# Substitutions in a minibinder against a bacterial HAD hydrolase family protein

The target is a bacterial HAD hydrolase family protein.

Target sequence: MIRVLALDVDGVLTNGEVVLDEAGRESKALFFRDIDAIFAARRKGLDVVLVTGEETPIVDAIARKLEIEHVYAGHRDKAAAVHGVSTALDVPLAQICYVGDAARDAPALELVGLGLAPADAAEEAKAAADRVLERCGGRGCVEEALRIIFAGK

Starting minibinder sequence: QSPEEFFRERLEILERAGDDEGAMEVLEALLRLVLGRNPREYEAFRRRYRELRKRVRARERLRRELELRQ

The two are predicted to dock like this:
């Protein structure tokens, strides 16, 4: 039974793009159905955490909007990050679901009890995942992941 | 005796017994112990863990298929 959903930010919660203005300010888009699904999942007792290689104000803003307390920022080694999630929350790897889209996510996808890759993920992530999702990053892949978790998978 | 030595001995026992789920639990502990300290050992344990996980999942799929047939 999955007790923790660990999410990469870029290419999972977002579509992997960044919009820059003339002042160099960065913007990213979130998908409201994914946001709503995360809040509904937490009301059912699922822990949701973020795993990202970036320590940026956008990541902080995303965590605040989603009301996510546990953010594992600055971890380019995604396997190490997932071990950190397991230790901090006292949850075995078998009870963690990880959603990741990039080649560097492959070691984490292989370690967790349920590894999921969005439809538009890199080939290395797809090969490492237990399932490739039908939805793309920033376009419902998190809602889809949550449906899989609550269906008992 | 160190925790690592204990878990290595326990892993051997569980593997001889064919207890894949128990071996995975012990390997998870070993992965934590060697993380960041011994990259070669970490990778060896990680590959073993992944093989066991695949084997356990394959057995679960087969069990479900047989139950549906019944």
């Amino acid at each position: 039974m999955i007790r923790v959903l660990a999410l990469d930010v870029d290419g999972v919660l977002t579509n992997g793009e960044v919009v820059l203005d003339e002042a160099g300010r960065e913007s990213k888009a979130l998908f409201f159905r994914d946001i709503d699904a995360i809040f509904a999942a937490r009301r059912k007792g699922l822990d949701v955490v973020l795993v990202t290689g970036e320590e940026t104000p956008i990541v902080d803003a995303i965590a605040r909007k989603l009301e996510i307390e546990h953010v594992y920022a600055g971890h380019r080694d995604k396997a190490a990050a997932v071990h950190g999630v397991s230790t901090a929350l006292d949850v075995p790897l078998a009870q963690i679901c990880y959603v990741g889209d990039a080649a560097r996510d492959a070691p984490a996808l292989e370690l967790v009890g349920l590894g999921l890759a969005p439809a538009d993920a890199a080939e290395e992530a797809k090969a490492a995942a237990d399932r490739v999702l039908e939805r793309c990053g920033g376009r419902g892949c998190v809602e889809e992941a949550l449906r899989i978790i609550f269906a008992g998978k | 005796q160190s925790p690592e030595e204990f878990f290595r001995e326990r892993l051997e026992i569980l593997e001889r017994a064919g207890d894949d789920e128990g071996a995975m639990e012990v390997l998870e502990a070993l992965l934590r112990l060697v993380l960041g300290r011994n990259p070669r050992e970490y990778e060896a344990f990680r590959r073993r863990y992944r093989e066991l996980r695949k084997r356990v999942r394959a057995r679960e799929r087969l069990r479900r298929e047989l139950e549906l047939r019944q």

All structures here are computed, and so is every judgement of whether a substitution strengthens binding, weakens it or leaves it alone; nothing is measured.

Candidate 1. R57K, in helix 3 of the binder, ranks better than the starting design. Arg57 forms a hydrogen bond to the backbone of the target's Gly113 and a salt bridge with the target's Asp130. Lys57 keeps the hydrogen bond and rests against Asp130, without a salt bridge in this model. Lysine preserves the positive charge in a smaller end group, which may fit these target loops more easily, although the contacts alone do not explain the gain. This candidate becomes the parent, the design on which further substitutions are made.

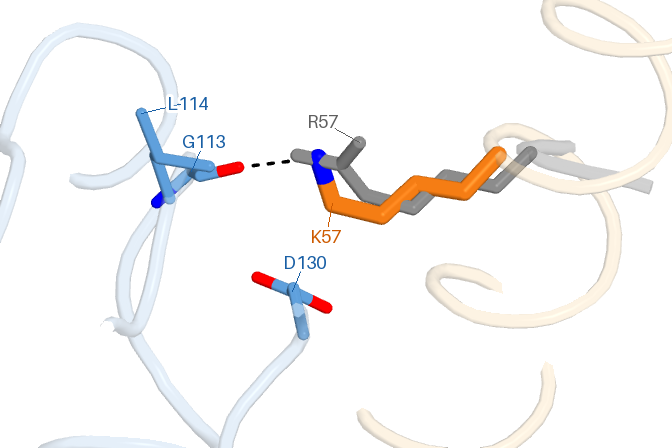
R57K is shown near the target's Gly113, Leu114 and Asp130, with the old side chain in gray, the new one in orange and target residues in blue. Dashes in these pictures mark polar contacts in a single prediction; some don't hold up in repeat predictions, and the text doesn't count them.

Candidate 2. With E28D, in helix 2, predicted affinity rises. The binder's Glu28 lies against Pro92 and Leu93 in a target loop and hydrogen-bonds to the Leu93 backbone. Asp28 retains both interactions with Leu93 and gives up the contact with Pro92. Aspartate is one methylene shorter, so it plausibly makes the same hydrogen bond with less flexibility to lose on binding. E28D is carried forward.

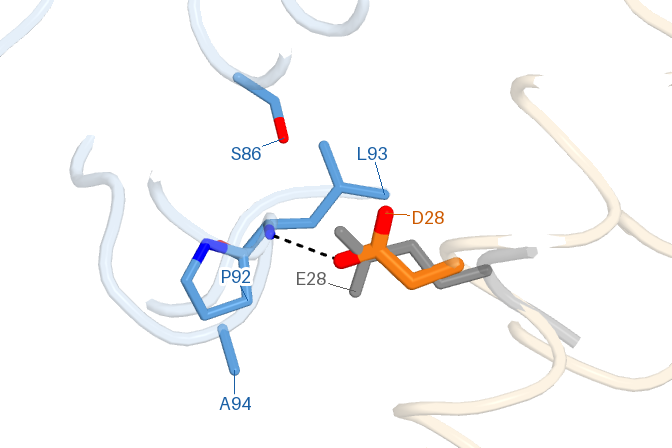
E28D is shown with the target's Ser86, Pro92, Leu93 and Ala94.

Candidate 3. L31F/R53V ranks far worse than the parent. The binder's Leu31, in helix 2, sits against the target's His83. Its Arg53, in helix 3, hydrogen-bonds to the target backbone at Leu109, Glu110 and Val112, touches Glu110 and forms a salt bridge with Asp130. The candidate cannot be placed on the target with confidence, so its new contacts are unknown. Valine has no side-chain donor or charge to replace those of arginine, and phenylalanine may crowd His83, but the effects of the two cannot be separated. Neither is kept.

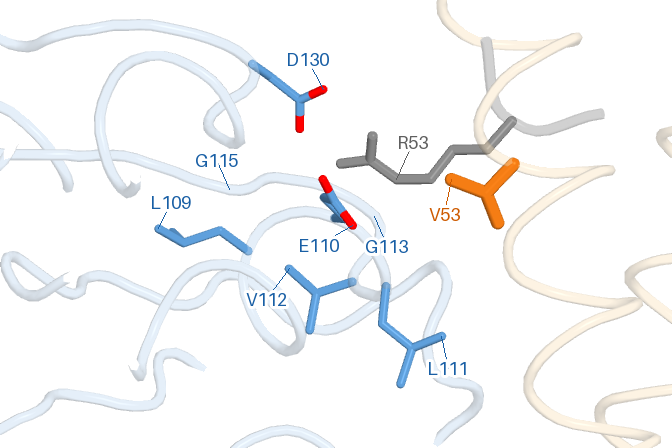
R53V is shown with nearby target residues, including Leu109, Glu110, Val112 and Asp130.

Candidate 4. R46F, in helix 3, is predicted to diminish binding sharply. Arg46 forms a salt bridge with the target's Glu110 and leans on the neighbouring Leu111. Phe46 touches both of these and the target's Pro107 as well, but cannot pair with a charge. The likely reading is that broader nonpolar contact is a poor exchange for the salt bridge at this position. The parent retains Arg46.

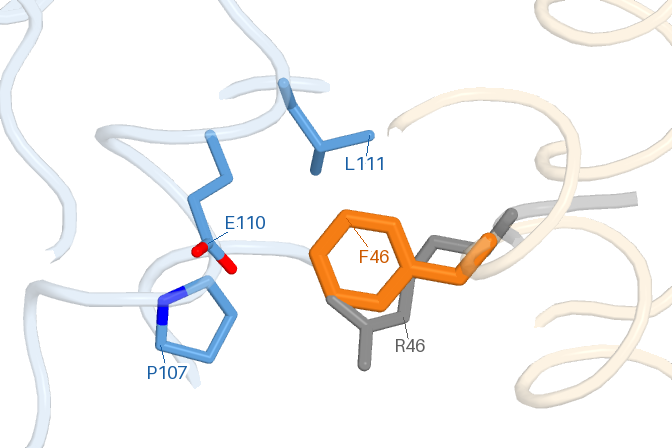
R46F is shown beside the target's Pro107, Glu110 and Leu111.

Candidate 5. Predicted affinity falls with R50Y, one turn further along helix 3. Arg50 lies along the target's Glu110 and forms a salt bridge with it, whereas Tyr50 keeps only the packing. A large, rigid ring may be awkward beside this glutamate, though the comparison does not distinguish the change in shape from the loss of charge. The substitution is dropped.

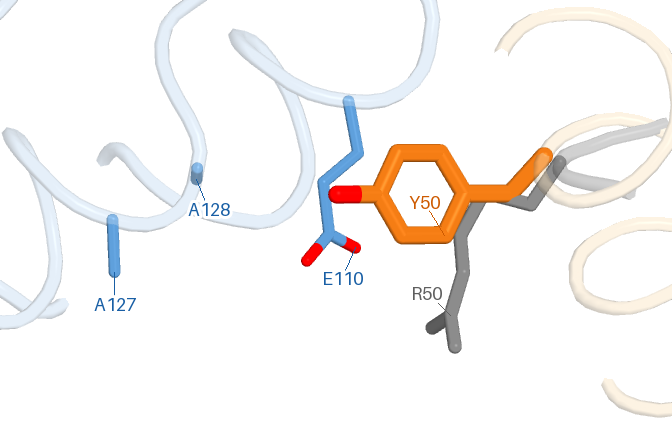
R50Y is shown with the target's Glu110, Ala127 and Ala128.

Candidate 6. R50K/K57R, both in helix 3, is expected to hurt binding considerably. In the model of the current parent, Arg50 pairs with the target's Glu110, while Lys57 hydrogen-bonds to the target's Gly113 backbone and here also forms a salt bridge with Asp130. No reliable bound arrangement emerges for the candidate. Both positions remain positive, which suggests that charge alone is not enough. K57R undoes the favorable substitution of candidate 1, but its share of this loss is unknown. The parent is unchanged.

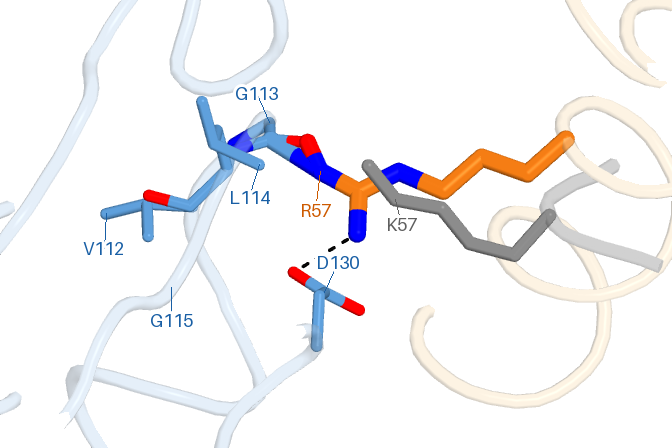
K57R is shown with the target's Val112 through Gly115 and Asp130.

Candidate 7. L66R ranks about the same as the parent. The position is near the far end of helix 3, where neither leucine nor arginine makes a lasting contact with the target. That distance from the interface probably explains why a switch from nonpolar to charged matters so little. Leu66 stays in the binder.

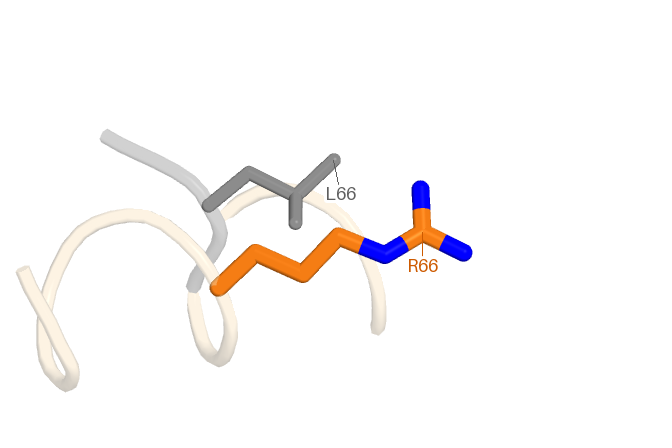
L66R is shown with no target residue close enough to be drawn.

Candidate 8. With L31N, in helix 2, predicted affinity falls steeply. Leu31 offers a nonpolar surface to the ring of the target's His83, and the model gives no dependable placement for the asparagine variant. Asparagine is not far from leucine in size but is much more polar, so the position appears to need a hydrophobic side chain. Burying an amide without hydrogen-bond partners is generally costly. L31N is not adopted.

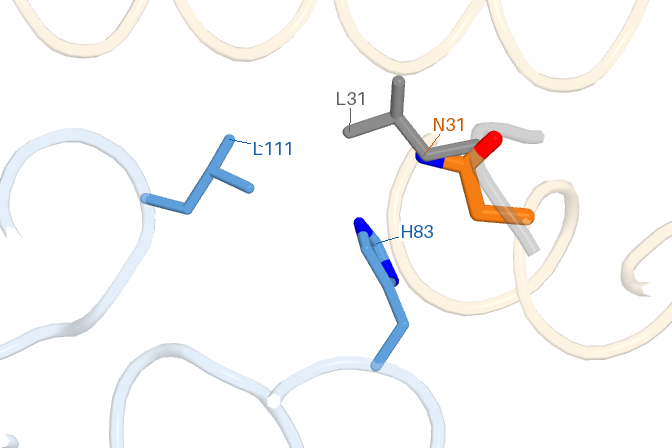
L31N is shown next to the target's His83 and Leu111.

Candidate 9. R32F, also in helix 2, ranks far worse. In the parent, Arg32 donates a hydrogen bond to the target's Ser86, on the same helix as His83. How the Phe32 variant would sit on the target is uncertain. A phenyl ring cannot make that bond, and either its loss or the stiff nonpolar bulk could account for the result. The binder keeps Arg32.

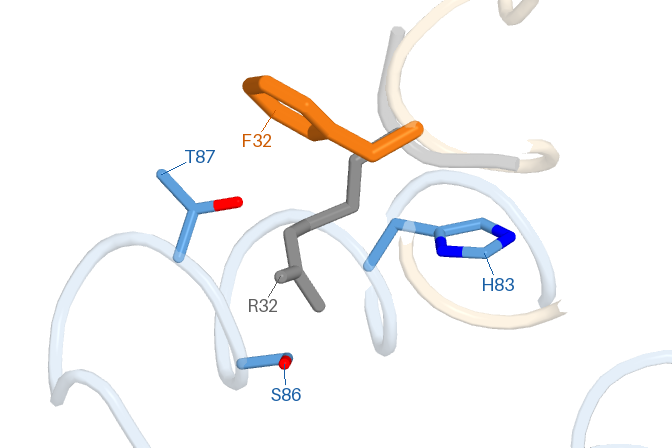
R32F is shown with the target's His83, Ser86 and Thr87.

Candidate 10. R50Q/K57R is predicted to diminish binding greatly. These helix 3 substitutions alter the binder's contact with the target's Glu110, from position 50, and with its Gly113 and Asp130, from position 57. The resulting complex is too uncertain for new contacts to be read. This candidate and candidate 6 share K57R, which casts suspicion on arginine there, but both also change position 50, so neither isolates the cause. Both substitutions are discarded.

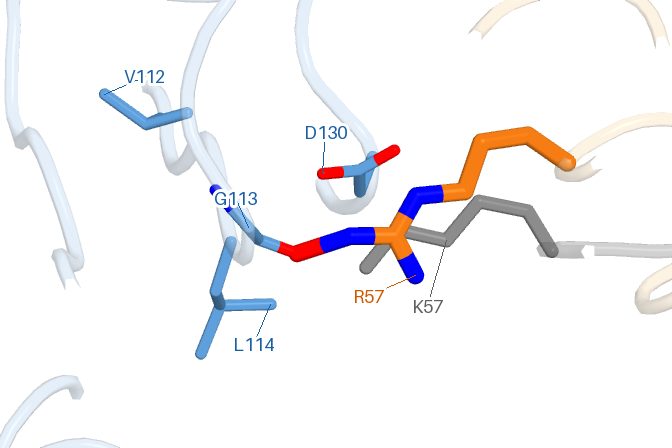
K57R is shown near the target's Val112, Gly113, Leu114 and Asp130.

Candidate 11. Y49F, in helix 3, ranks far worse than the parent. Tyr49 touches the target's Leu93 and Leu111 and hydrogen-bonds to the Leu111 backbone. Phe49 keeps only the packing against Leu111. Removing the hydroxyl thus costs both a polar bond and the reach to Leu93. The full tyrosine may be needed to span the two leucines, although the two losses are not separated here. Tyr49 is retained.

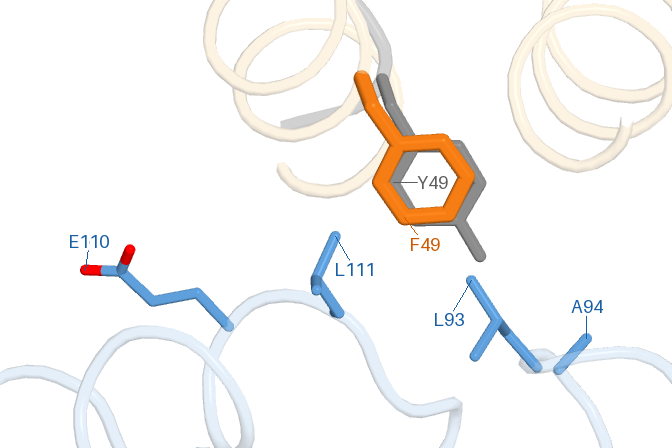
Y49F is shown with the target's Leu93, Ala94, Glu110 and Leu111.

Candidate 12. L31M/R53K is predicted to boost binding. In helix 2, Met31 keeps the contact that leucine makes with the target's His83 and also reaches its Leu111. In helix 3, Lys53 preserves arginine's hydrogen bonds to the target backbone at Leu109, Glu110 and Val112, along with the Asp130 salt bridge. It no longer presses against Glu110, and the binder's Lys57 loses its own salt bridge to Asp130. Flexible methionine may fill the nonpolar space better, and a lysine amine suits the carbonyls exposed at the end of a target helix, but neither substitution can be credited alone. Both enter the parent.

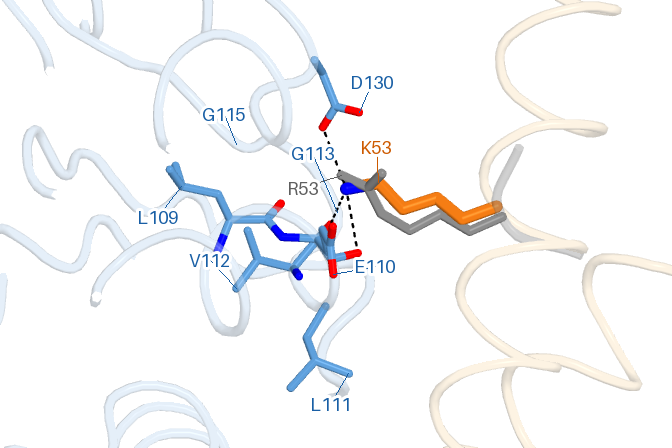
R53K is shown among target residues that include Leu109, Glu110, Val112 and Asp130.

Candidate 13. Y49I is expected to hurt binding badly. In the new parent, Tyr49 of helix 3 still spans the target's Leu93 and Leu111 and bonds to the Leu111 backbone. With isoleucine, the prediction does not settle on a trustworthy complex. A short, branched side chain probably cannot cover the same distance, and together with Y49F this suggests that hydrophobicity alone does not satisfy the position. The parent stands.

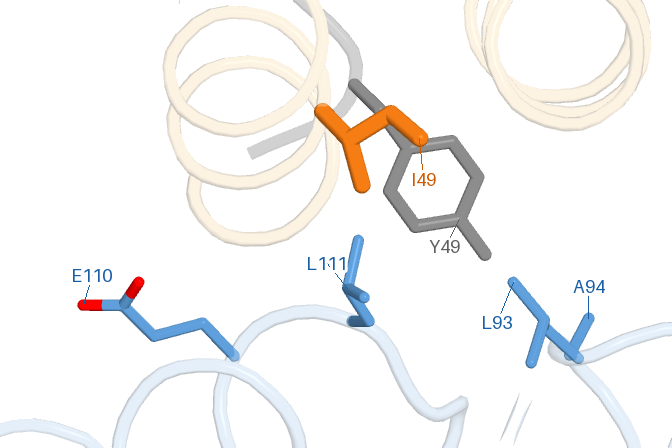
Y49I is shown alongside the target's Leu93, Ala94, Glu110 and Leu111.

Candidate 14. Predicted affinity rises with R50V, in helix 3. Val50 remains in contact with the target's Glu110 but gives up arginine's salt bridge, and the binder's Tyr49 loses its hydrogen bond to the target's Leu111 backbone. These changes in contact do not explain the gain. One possibility is that the binder's Arg46 already supplies the charge that Glu110 needs, so that a compact side chain serves better at position 50 than a long arginine or the bulky tyrosine tried in an earlier parent. The result also cautions against blaming the Y49F outcome solely on its lost hydrogen bond. R50V is carried forward.

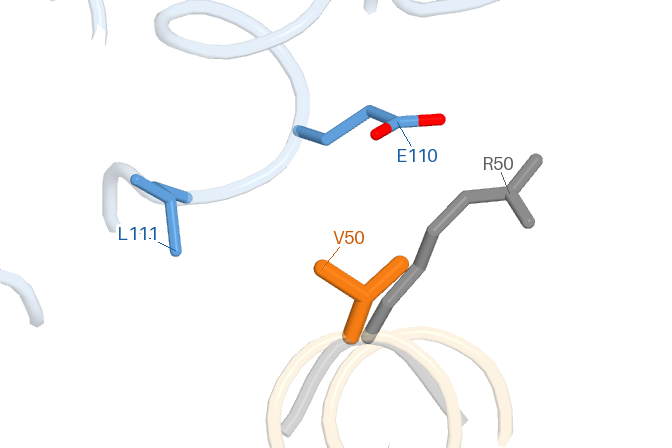
R50V is shown beside the target's Glu110 and Leu111.

Candidate 15. L14A leaves predicted affinity essentially unchanged. The position lies in helix 1, and neither leucine nor alanine engages the target consistently. Trimming this side chain apparently does little to the binding face presented by helices 2 and 3. The parent keeps Leu14.

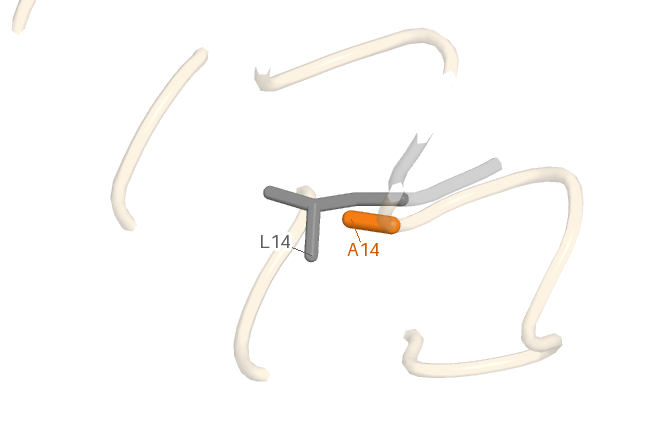
L14A is shown without target residues, as none is near enough to draw.

Candidate 16. L35S, in the loop between helices 2 and 3, ranks worse. Leu35 rests against the target's His83, while Ser35 has no persistent contact with the target. Small, polar serine probably leaves uncovered a part of the histidine that leucine shields. The substitution is not kept.

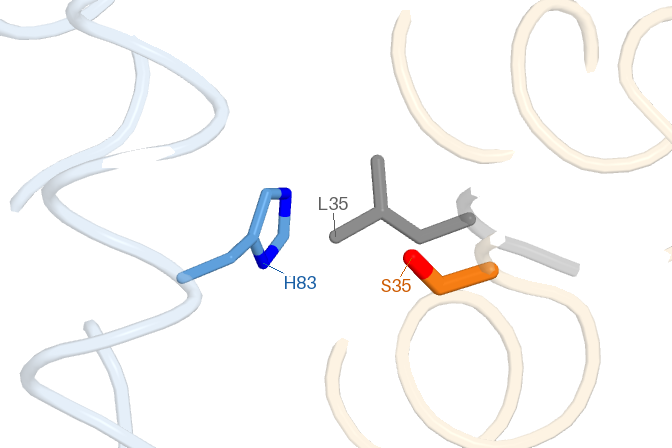
L35S is shown with the target's His83.

Candidate 17. With D28I/Y42F, predicted affinity falls a long way. The parent's Asp28, in helix 2, touches the target's Leu93 and hydrogen-bonds to its backbone. Its Tyr42, in helix 3, both contacts and hydrogen-bonds to the target's His83. The candidate's position on the target is not predicted with confidence. Each substitution removes a hydrogen-bonding group, so either or both may be responsible. Neither is adopted.

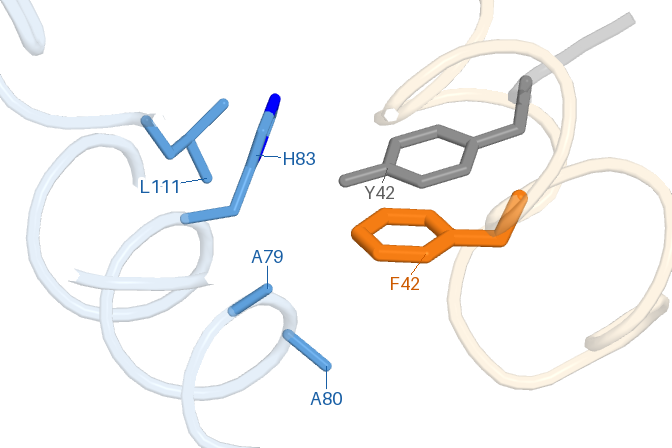
Y42F is shown with the target's Ala79, Ala80, His83 and Leu111.

The best design overall is candidate 14, which carries E28D/L31M/R50V/R53K/R57K. It ranks far better than the starting design, and its interface is predicted with confidence.

Final sequence: QSPEEFFRERLEILERAGDDEGAMEVLDALMRLVLGRNPREYEAFRRRYVELKKRVKARERLRRELELRQ

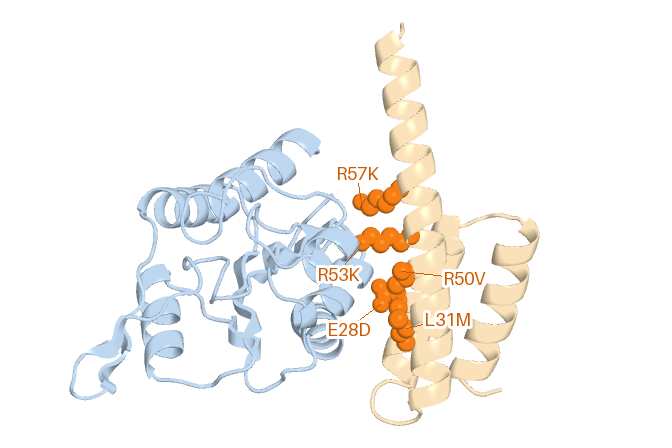
The whole final complex is shown with the target in pale blue, the binder in pale orange and the side chains that differ from the start as orange spheres.

Against this target, the predictions favor a binder that covers the target's His83, Leu93 and Leu111 with nonpolar surface and sets polar groups around that patch. His83 is met by the binder's Met31, Leu35 and Tyr42, with the tyrosine adding a hydrogen bond. Binder position 49 favors tyrosine, which reaches both target leucines, and position 28 favors a short aspartate directed at the target's Leu93 backbone.

Along helix 3, the models favor positive charge at particular places. The binder's Arg46 pairs with the target's Glu110, Lys53 meets the target backbone at Leu109, Glu110 and Val112 as well as the Asp130 side chain, and Lys57 bonds to the target's Gly113 backbone. Binder position 50 needs no salt bridge in the best design, where a compact valine is preferred. The evidence for Met31 and Lys53 applies to them only as a pair.

The predictions argue against small polar residues at binder positions 31 and 35, phenylalanine at 32 or 46, tyrosine at 50, and phenylalanine or isoleucine at 49. They also disfavor L31F/R53V, D28I/Y42F, R50K/K57R and R50Q/K57R, each judged only as a combination. The substitutions tried at positions 14 and 66, away from the interface, are expected to make little difference to binding.